# Editing a nanobody against a RelE/ParE family toxin

The target is a type II toxin-antitoxin system RelE/ParE family toxin from Acidobacteriota.

Target sequence: MSKPVIPRVLAEDDLDRARDHYLATAGTDVAVDFLHDFEKAVTLISRFPETGSPKYGYEPSLAGIRFWPLKKFPFLIFYIETEHQIDVWRVMHSNMDITAGLHDPDSLP

Starting nanobody, numbered sequentially along the chain: EVQLVESGGGLVQTGDSLRLSCAASGSLILLYPMAWFRQAPGKQRELVARVGLVGGAKYADFAKVRFTISRDTAKQTVYLQMSSLRPEDTAVYYCAVLRNSEYYWGQGTQVTVSS

Here is the predicted structure of the unmutated complex.
Amino acid sequence: MSKPVIPRVLAEDDLDRARDHYLATAGTDVAVDFLHDFEKAVTLISRFPETGSPKYGYEPSLAGIRFWPLKKFPFLIFYIETEHQIDVWRVMHSNMDITAGLHDPDSLP
Amino acid sequence: EVQLVESGGGLVQTGDSLRLSCAASGSLILLYPMAWFRQAPGKQRELVARVGLVGGAKYADFAKVRFTISRDTAKQTVYLQMSSLRPEDTAVYYCAVLRNSEYYWGQGTQVTVSS
């Protein structure tokens, strides 16, 4: 049985900014494609959470974090699986300084 | 232009099931979170369920077990499946879209649950 995928506030904000960026720069169809690509990725994360890359999980404060790249857009979904749910922490453009932007929303280093 | 049209309300008996539908104009269902709210006479409008762009659905405590929100993007429709209805579920049910931190509502559909 798939675990629920729960976005944190920062991830919702990230998604809103990306959607609005594409609406403004490329139009409705591209924004819809981005969101559709995101939804497909979330579905796969829900079913196969251990498949995402653990590349950034080397820090103790980031233990267990994984990322999943979108298929069509240069964005990464950062998430952590807990006992009862999968928390999406951030949705970040692949060109951003990932380490600088990546923190547990409920605790600070 | 934003347009939301609810349907499927009516008079039912305690224990019945009912499915509400919300037809959404344009690409709203694909771009923004959608929700169902309800308002009983003399009460404030309250969230029933929300389905977002991220993850699954969120439910008010009274709805978690008995109600299911879903959307069919091909039909541009959001549904609220209600089961085991009780008289306290009697209310006008509103479909809503969350755009830029504001809810935009439809006209509502009346659900009345008799004993």

All structures and binding effects described here are predicted by computer, not measured in a laboratory.

## 1. L53I

Q: What is the expected effect of L53I on binding?

A: It is expected to have little effect. The binder's Leu53, in CDR2, rests against Leu35 on a target helix, and isoleucine does the same. Both are hydrophobic and equal in size, so this contact seems to tolerate different branching. Leu53 stays.

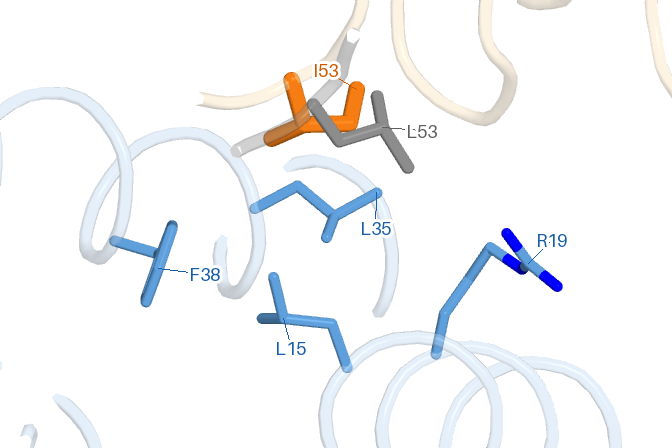
L53I near target Leu15, Arg19, Leu35 and Phe38, with the old side chain gray, the new one orange and target residues blue. These views use one predicted model apiece and draw its polar contacts as dashes; only those that persist from model to model count as bonds in the text.

## 2. Y32K

Q: Is Y32K a good idea or a bad idea for binding?

A: A bad idea; predicted binding drops. Tyr32, in CDR1, lies against the target's Arg19, whereas the lysine variant cannot be placed reliably. Lysine probably suffers from losing the flat ring and bringing a positive charge beside arginine. Tyr32 is kept.

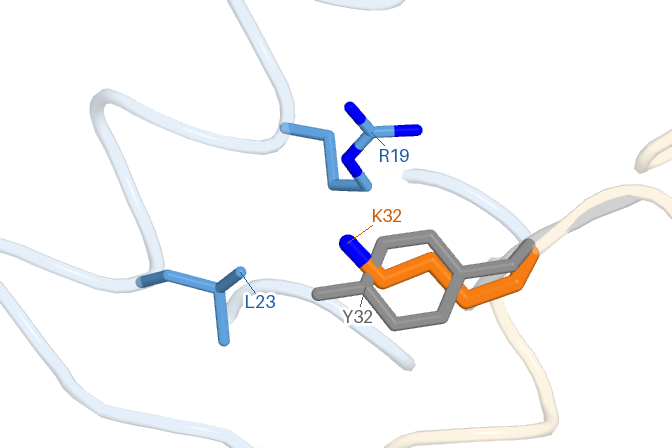
Y32K laid onto the earlier design's pose, beside target Arg19 and Leu23.

## 3. L31R

Q: Is the L31R variant an improvement over the best design so far?

A: No, it is a predicted step backward. Leu31, in CDR1, nestles among the target's Arg19, Leu23, Ala31 and Val32, while its backbone hydrogen-bonds to Arg19. With arginine, the binding arrangement becomes uncertain. This largely nonpolar patch likely has little to offer a long, charged side chain. Leu31 stays.

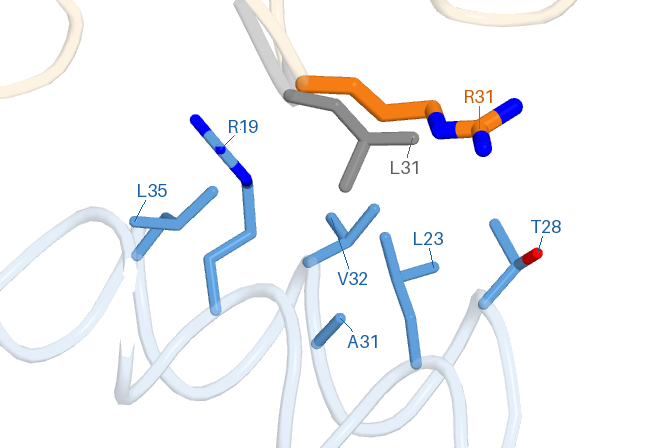
L31R laid onto the earlier pose, among target Arg19, Leu23, Ala31 and Val32.

## 4. L31D

Q: What's the verdict on L31D?

A: Unfavourable, with weaker predicted binding. Aspartate might seem a natural partner for the target's Arg19, but no dependable arrangement emerges. Leucine's hydrogen bond to that arginine comes from the backbone, while its side chain covers hydrophobic surface, a job that a short, charged group probably does poorly. The edit is dropped.

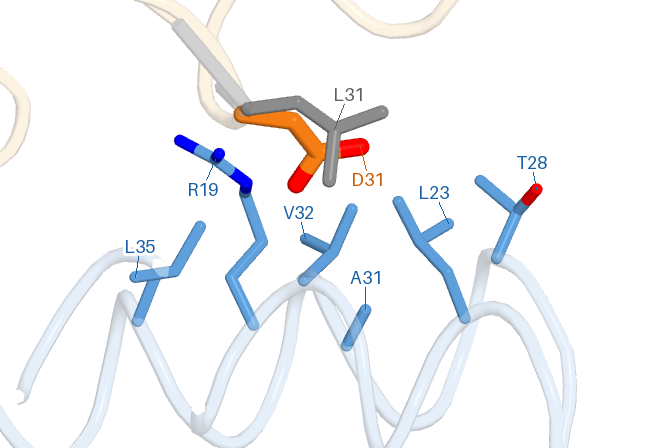
L31D laid onto the earlier pose, among target Arg19, Leu23, Ala31 and Val32.

## 5. Y32F

Q: Could Y32F give the binder a tighter hold on the target?

A: No, the predicted hold stays similar. Phenylalanine leans on the target's Arg19 just as tyrosine does. The two differ only by a hydroxyl group, which suggests that the ring supplies the useful contact. With nothing gained, Tyr32 remains.

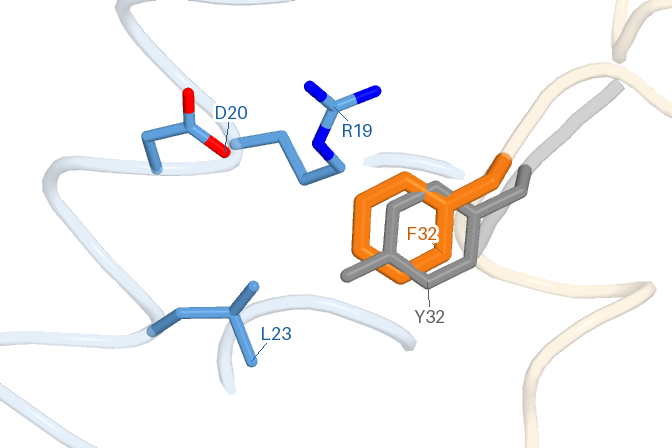
Y32F beside target Arg19, Asp20 and Leu23.

## 6. Y32W

Q: Would Y32W be a step backward for this binder?

A: Yes, predicted binding worsens. Where tyrosine sits against the target's Arg19, tryptophan leaves the binder's placement in doubt. Being aromatic is apparently not enough: a single six-membered ring fits, but the larger double ring may be too bulky. Tyr32 is retained.

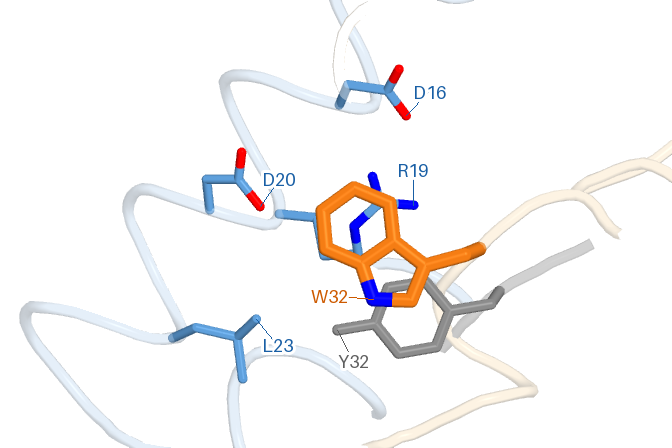
Y32W near target Asp16, Arg19, Asp20 and Leu23.

## 7. L31K

Q: How is L31K expected to affect binding?

A: It is expected to diminish binding greatly. Leucine's fit against the target's Arg19, Leu23, Ala31 and Val32 gives way to no trustworthy arrangement. Charges of both signs have now fared badly here, pointing to a need for a hydrophobic side chain, though the contacts do not show why lysine costs most. Leu31 stays.

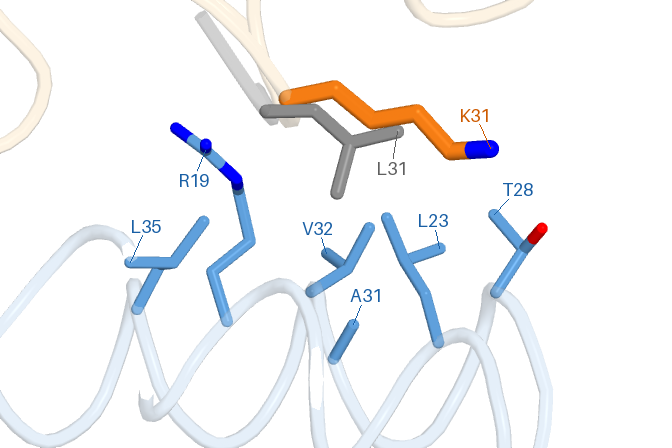
L31K laid onto the earlier pose, among target Arg19, Leu23, Ala31 and Val32.

## 8. G55T

Q: G55T: good idea or bad idea for binding?

A: Neither, really. Predicted binding holds steady. Gly55, in CDR2, only grazes the target's Val5, and threonine gets no better purchase. There seems to be room for a small side chain here, but no reward for it. Gly55 is kept.

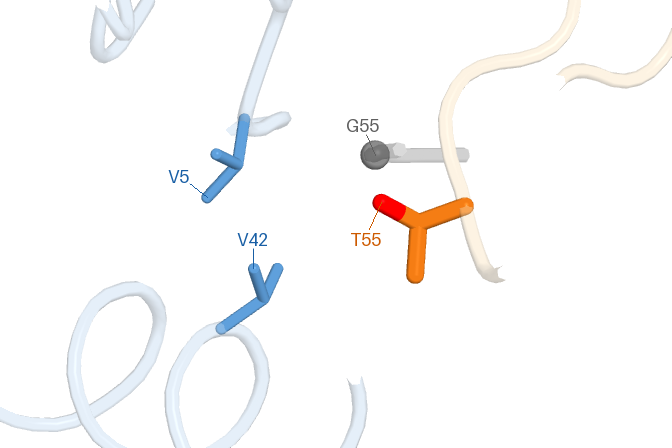
G55T near target Val5 and Val42.

## 9. V54G+N100D

Q: Does V54G+N100D improve on the best design so far?

A: Yes, it is a predicted improvement, and both edits are carried forward. Val54, in CDR2, presses on the target's Pro7 and Phe38, while glycine merely brushes Phe38, Glu39 and Val42. Meanwhile, the binder's Leu30 gains contact with target Leu35 and His36.

Position 100, in CDR3, has no lasting target contact as asparagine or aspartate. Removing valine may let the loops settle closer, but this variant alone cannot separate the two edits.

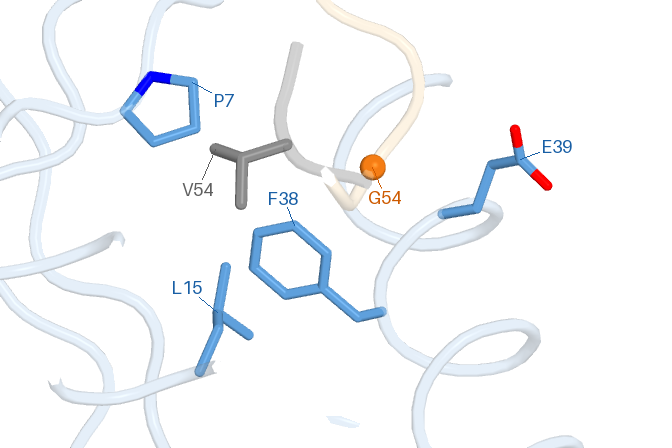
V54G near target Pro7, Leu15, Phe38 and Glu39.

## 10. L30I

Q: What's the verdict on L30I?

A: Favourable: predicted binding improves, and this becomes the best design so far. In CDR1, leucine and isoleucine both meet the target's Val32, Leu35 and His36, so the contacts alone do not explain the gain. Isoleucine branches nearer the backbone and may fit this helix face more snugly.

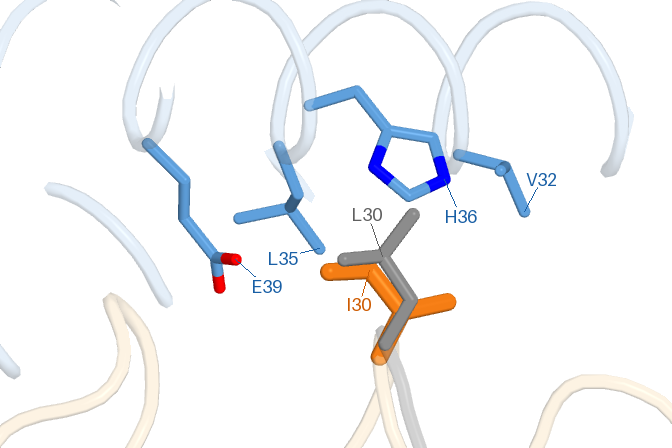
L30I against target Val32, Leu35, His36 and Glu39.

## 11. I30L+L31I

Q: Could I30L+L31I tighten the binder's hold?

A: No, the predicted hold is far looser. Beforehand, Ile30 touches the target's Val32, Leu35 and His36, and Leu31 touches Arg19, Ala31 and Val32. Exchanging them leaves no convincing placement. Overall hydrophobicity is unchanged, so shape probably matters. Because I30L undoes an earlier gain, L31I cannot take all the blame. Neither edit is kept.

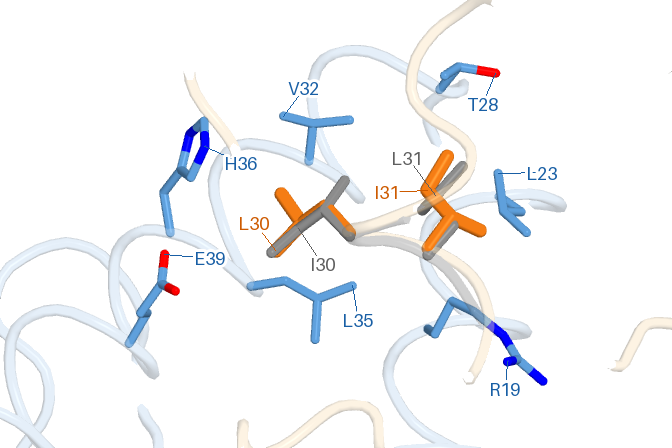
I30L+L31I near target Arg19, Leu23, Val32, Leu35 and His36.

## 12. G54V

Q: Would G54V set this binder back?

A: Yes, predicted binding worsens sharply. Glycine only skims the target's Leu15, Phe38 and Glu39, whereas valine makes firm contact with Pro7, Phe38 and Val42. However, the binder's Arg50 loses its salt bridge to target Glu12, and Leu53 leaves target Asp16.

Valine seems to gain local contact at its neighbours' expense. Since Asp100 is still present, this supports glycine as the useful part of variant 9. Gly54 stays.

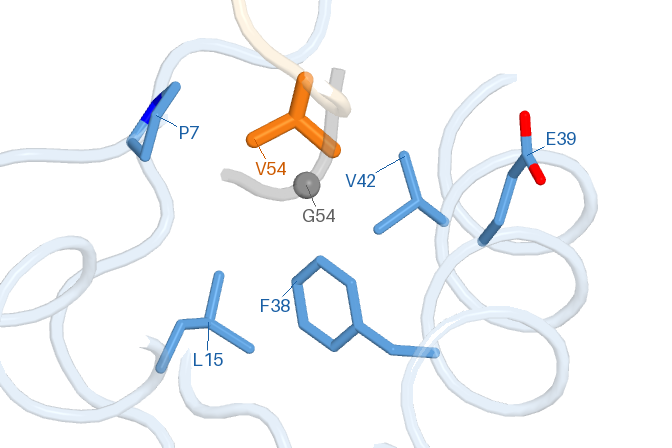
G54V near target Pro7, Leu15, Phe38, Glu39 and Val42.

## 13. S27N

Q: What effect is S27N expected to have on binding?

A: It is expected to enhance binding, and the edit is carried forward. Ser27, in CDR1, hardly reaches the target's Val32, while the longer asparagine rests against it. In CDR2, Leu53 gains a backbone hydrogen bond to target Glu12 and contacts with Arg19 and Leu35.

In exchange, Leu31 loses its packing against target Arg19, and Arg50 its salt bridge to Glu12. The benefit may therefore come from a resettling of the interface as well as from the local contact.

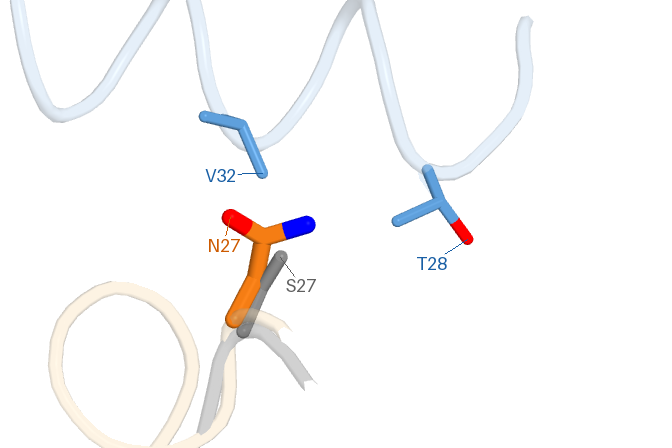
S27N beside target Thr28 and Val32.

## 14. G54V+S101K

Q: Is G54V+S101K a good idea or a bad one?

A: A bad one; predicted binding drops steeply. In the best design so far, the Gly54 backbone hydrogen-bonds to the target's Glu12. Valine instead meets Pro7, Phe38 and Val42. Leu53 picks up target Phe38 and Glu39 but loses Leu15 and its own bond to Glu12.

Position 101, in CDR3, makes no consistent contact as serine or lysine, so valine is the likelier cause. Both edits are discarded.

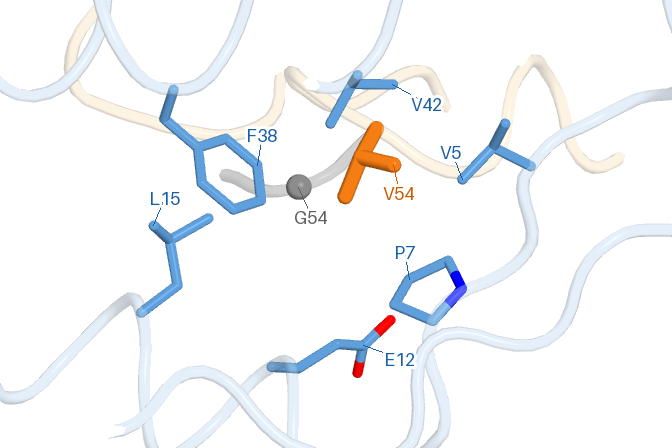
G54V near target Pro7, Glu12, Leu15, Phe38 and Val42.

## 15. G54V+G55F

Q: Is G54V+G55F an improvement over the best design so far?

A: No, it is a large predicted step backward. Valine meets the target's Phe38, Glu39 and Val42, and phenylalanine spreads over Val5, Pro7, Leu15, Phe38 and Val88, where glycine made only glancing contact.

Yet positions 53 and 54 lose their backbone bonds to target Glu12, Ile30 leaves target Leu35, and the binder's Asp100 nears the like-charged target Asp20. The added hydrophobic contact and a new salt bridge from binder Lys58 to Glu12 apparently cannot compensate. Both glycines stay.

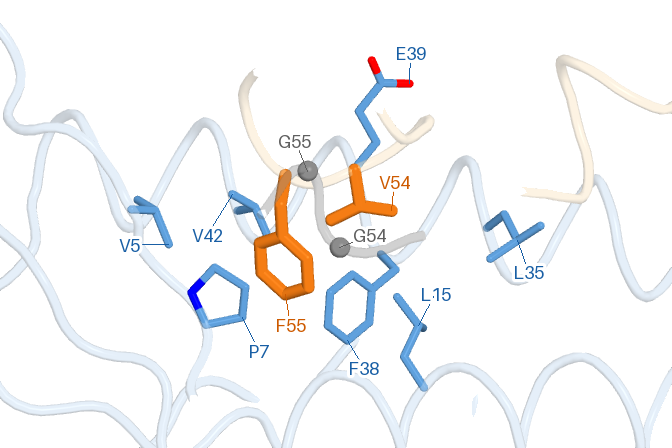
G54V+G55F near target Val5, Pro7, Leu15, Phe38, Glu39 and Val42.

## 16. Y32F+G52K

Q: What's the verdict on Y32F+G52K?

A: Unfavourable, with much weaker predicted binding. Phe32 keeps tyrosine's contact with the target's Arg19. In CDR2, Gly52 scarcely meets target Glu12, while lysine forms a salt bridge with it. But Leu53 and Gly54 both lose their backbone bonds to that glutamate, and Leu53 parts from target Leu35.

Y32F was neutral in an earlier design, so suspicion falls on lysine, which may displace a better arrangement around Glu12. Neither edit is adopted.

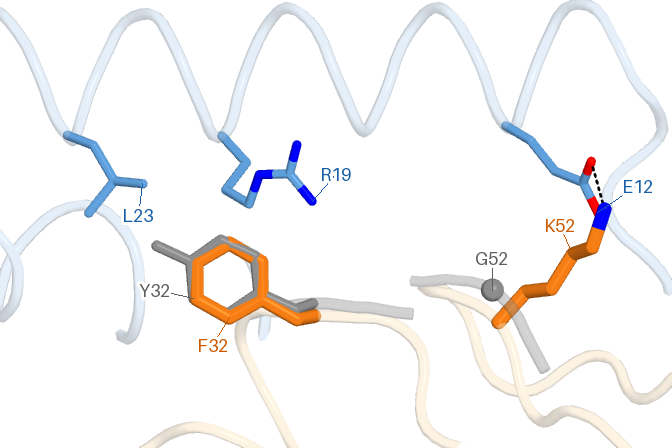
Y32F+G52K near target Glu12, Arg19 and Leu23.

## 17. G55F

Q: Could G55F alone give the binder a tighter hold?

A: No, the predicted hold is looser. Glycine lightly touches the target's Pro7 and Glu12; phenylalanine settles against Pro7, Leu15 and Phe38, and the binder shifts. Leu53 loses its bond to target Glu12 and its contacts with Asp16 and Arg19, while Asp100 again approaches target Asp20. Threonine was tolerated here earlier, so the ring's bulk is the probable trouble. Gly55 remains.

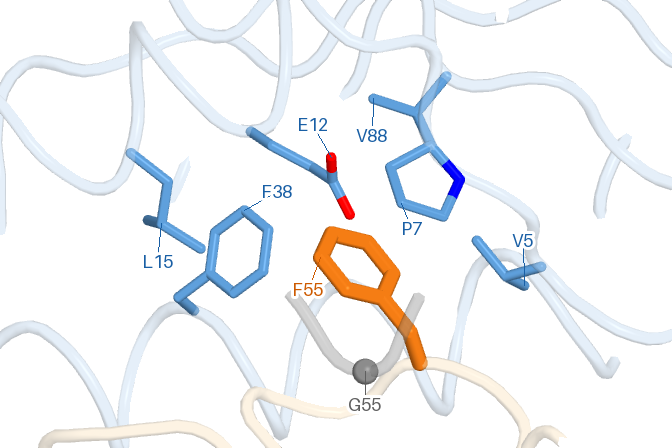
G55F near target Pro7, Glu12, Leu15 and Phe38.

## 18. G54V

Q: With Asn27 in place, would G54V alone be a step backward?

A: Yes, predicted binding worsens greatly. Valine trades glycine's backbone bond to the target's Glu12 for contact with Pro7, Phe38 and Val42. Leu53 also loses its hold on target Glu12, Leu15 and Asp16. Valine is thus enough for a large loss without S101K or G55F, probably because it pushes the loop off the helix bearing Glu12. Gly54 is kept.

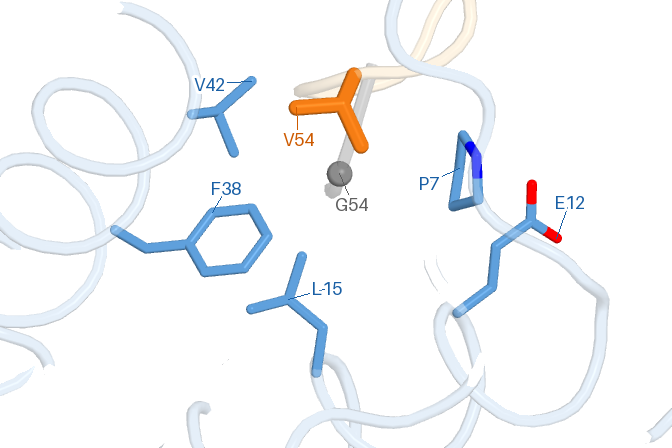
G54V near target Pro7, Glu12, Leu15, Phe38 and Val42.

## What this target wants from a binder

The best design overall is variant 13, carrying S27N+L30I+V54G+N100D. It is predicted to bind far better than the starting nanobody, with a confidently modelled interface.

Its sequence: EVQLVESGGGLVQTGDSLRLSCAASGNLIILYPMAWFRQAPGKQRELVARVGLGGGAKYADFAKVRFTISRDTAKQTVYLQMSSLRPEDTAVYYCAVLRDSEYYWGQGTQVTVSS

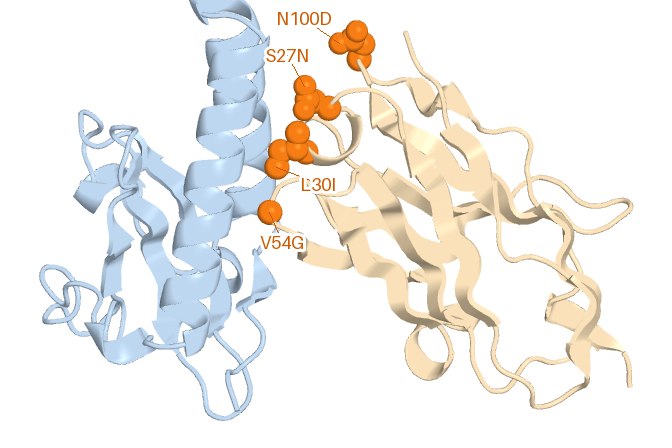
The whole final complex, with the target pale blue, the binder pale orange and side chains that differ from the start as orange spheres.

In CDR1, the predictions favour shape-matched side chains against the target's helices. Asn27 reaches target Val32, and Ile30 covers Val32, Leu35, His36 and Glu39. Leu31 fits against target Ala31 and Val32 while its backbone bonds to Arg19. Position 32 needs a tyrosine or phenylalanine ring against that same arginine.

In CDR2, they favour one hydrophobic side chain surrounded by glycines. Leu53 spans the target's Leu15, Asp16, Arg19 and Leu35, and the backbones of Leu53, Gly54 and Gly56 hydrogen-bond to target Glu12. In the framework, Arg71 forms a salt bridge and Thr73 a hydrogen bond with target Glu39, though neither was varied. CDR3 shows no steady contact, and Asp100 has no demonstrated benefit of its own.

The predictions argue against charge at binder position 31, lysine or tryptophan at 32, exchanging Ile30 and Leu31, valine at 54, phenylalanine at 55 and probably lysine at 52. Extra hydrophobic contact or a new salt bridge is not expected to pay when it pulls the CDR2 backbone away from the target's Glu12.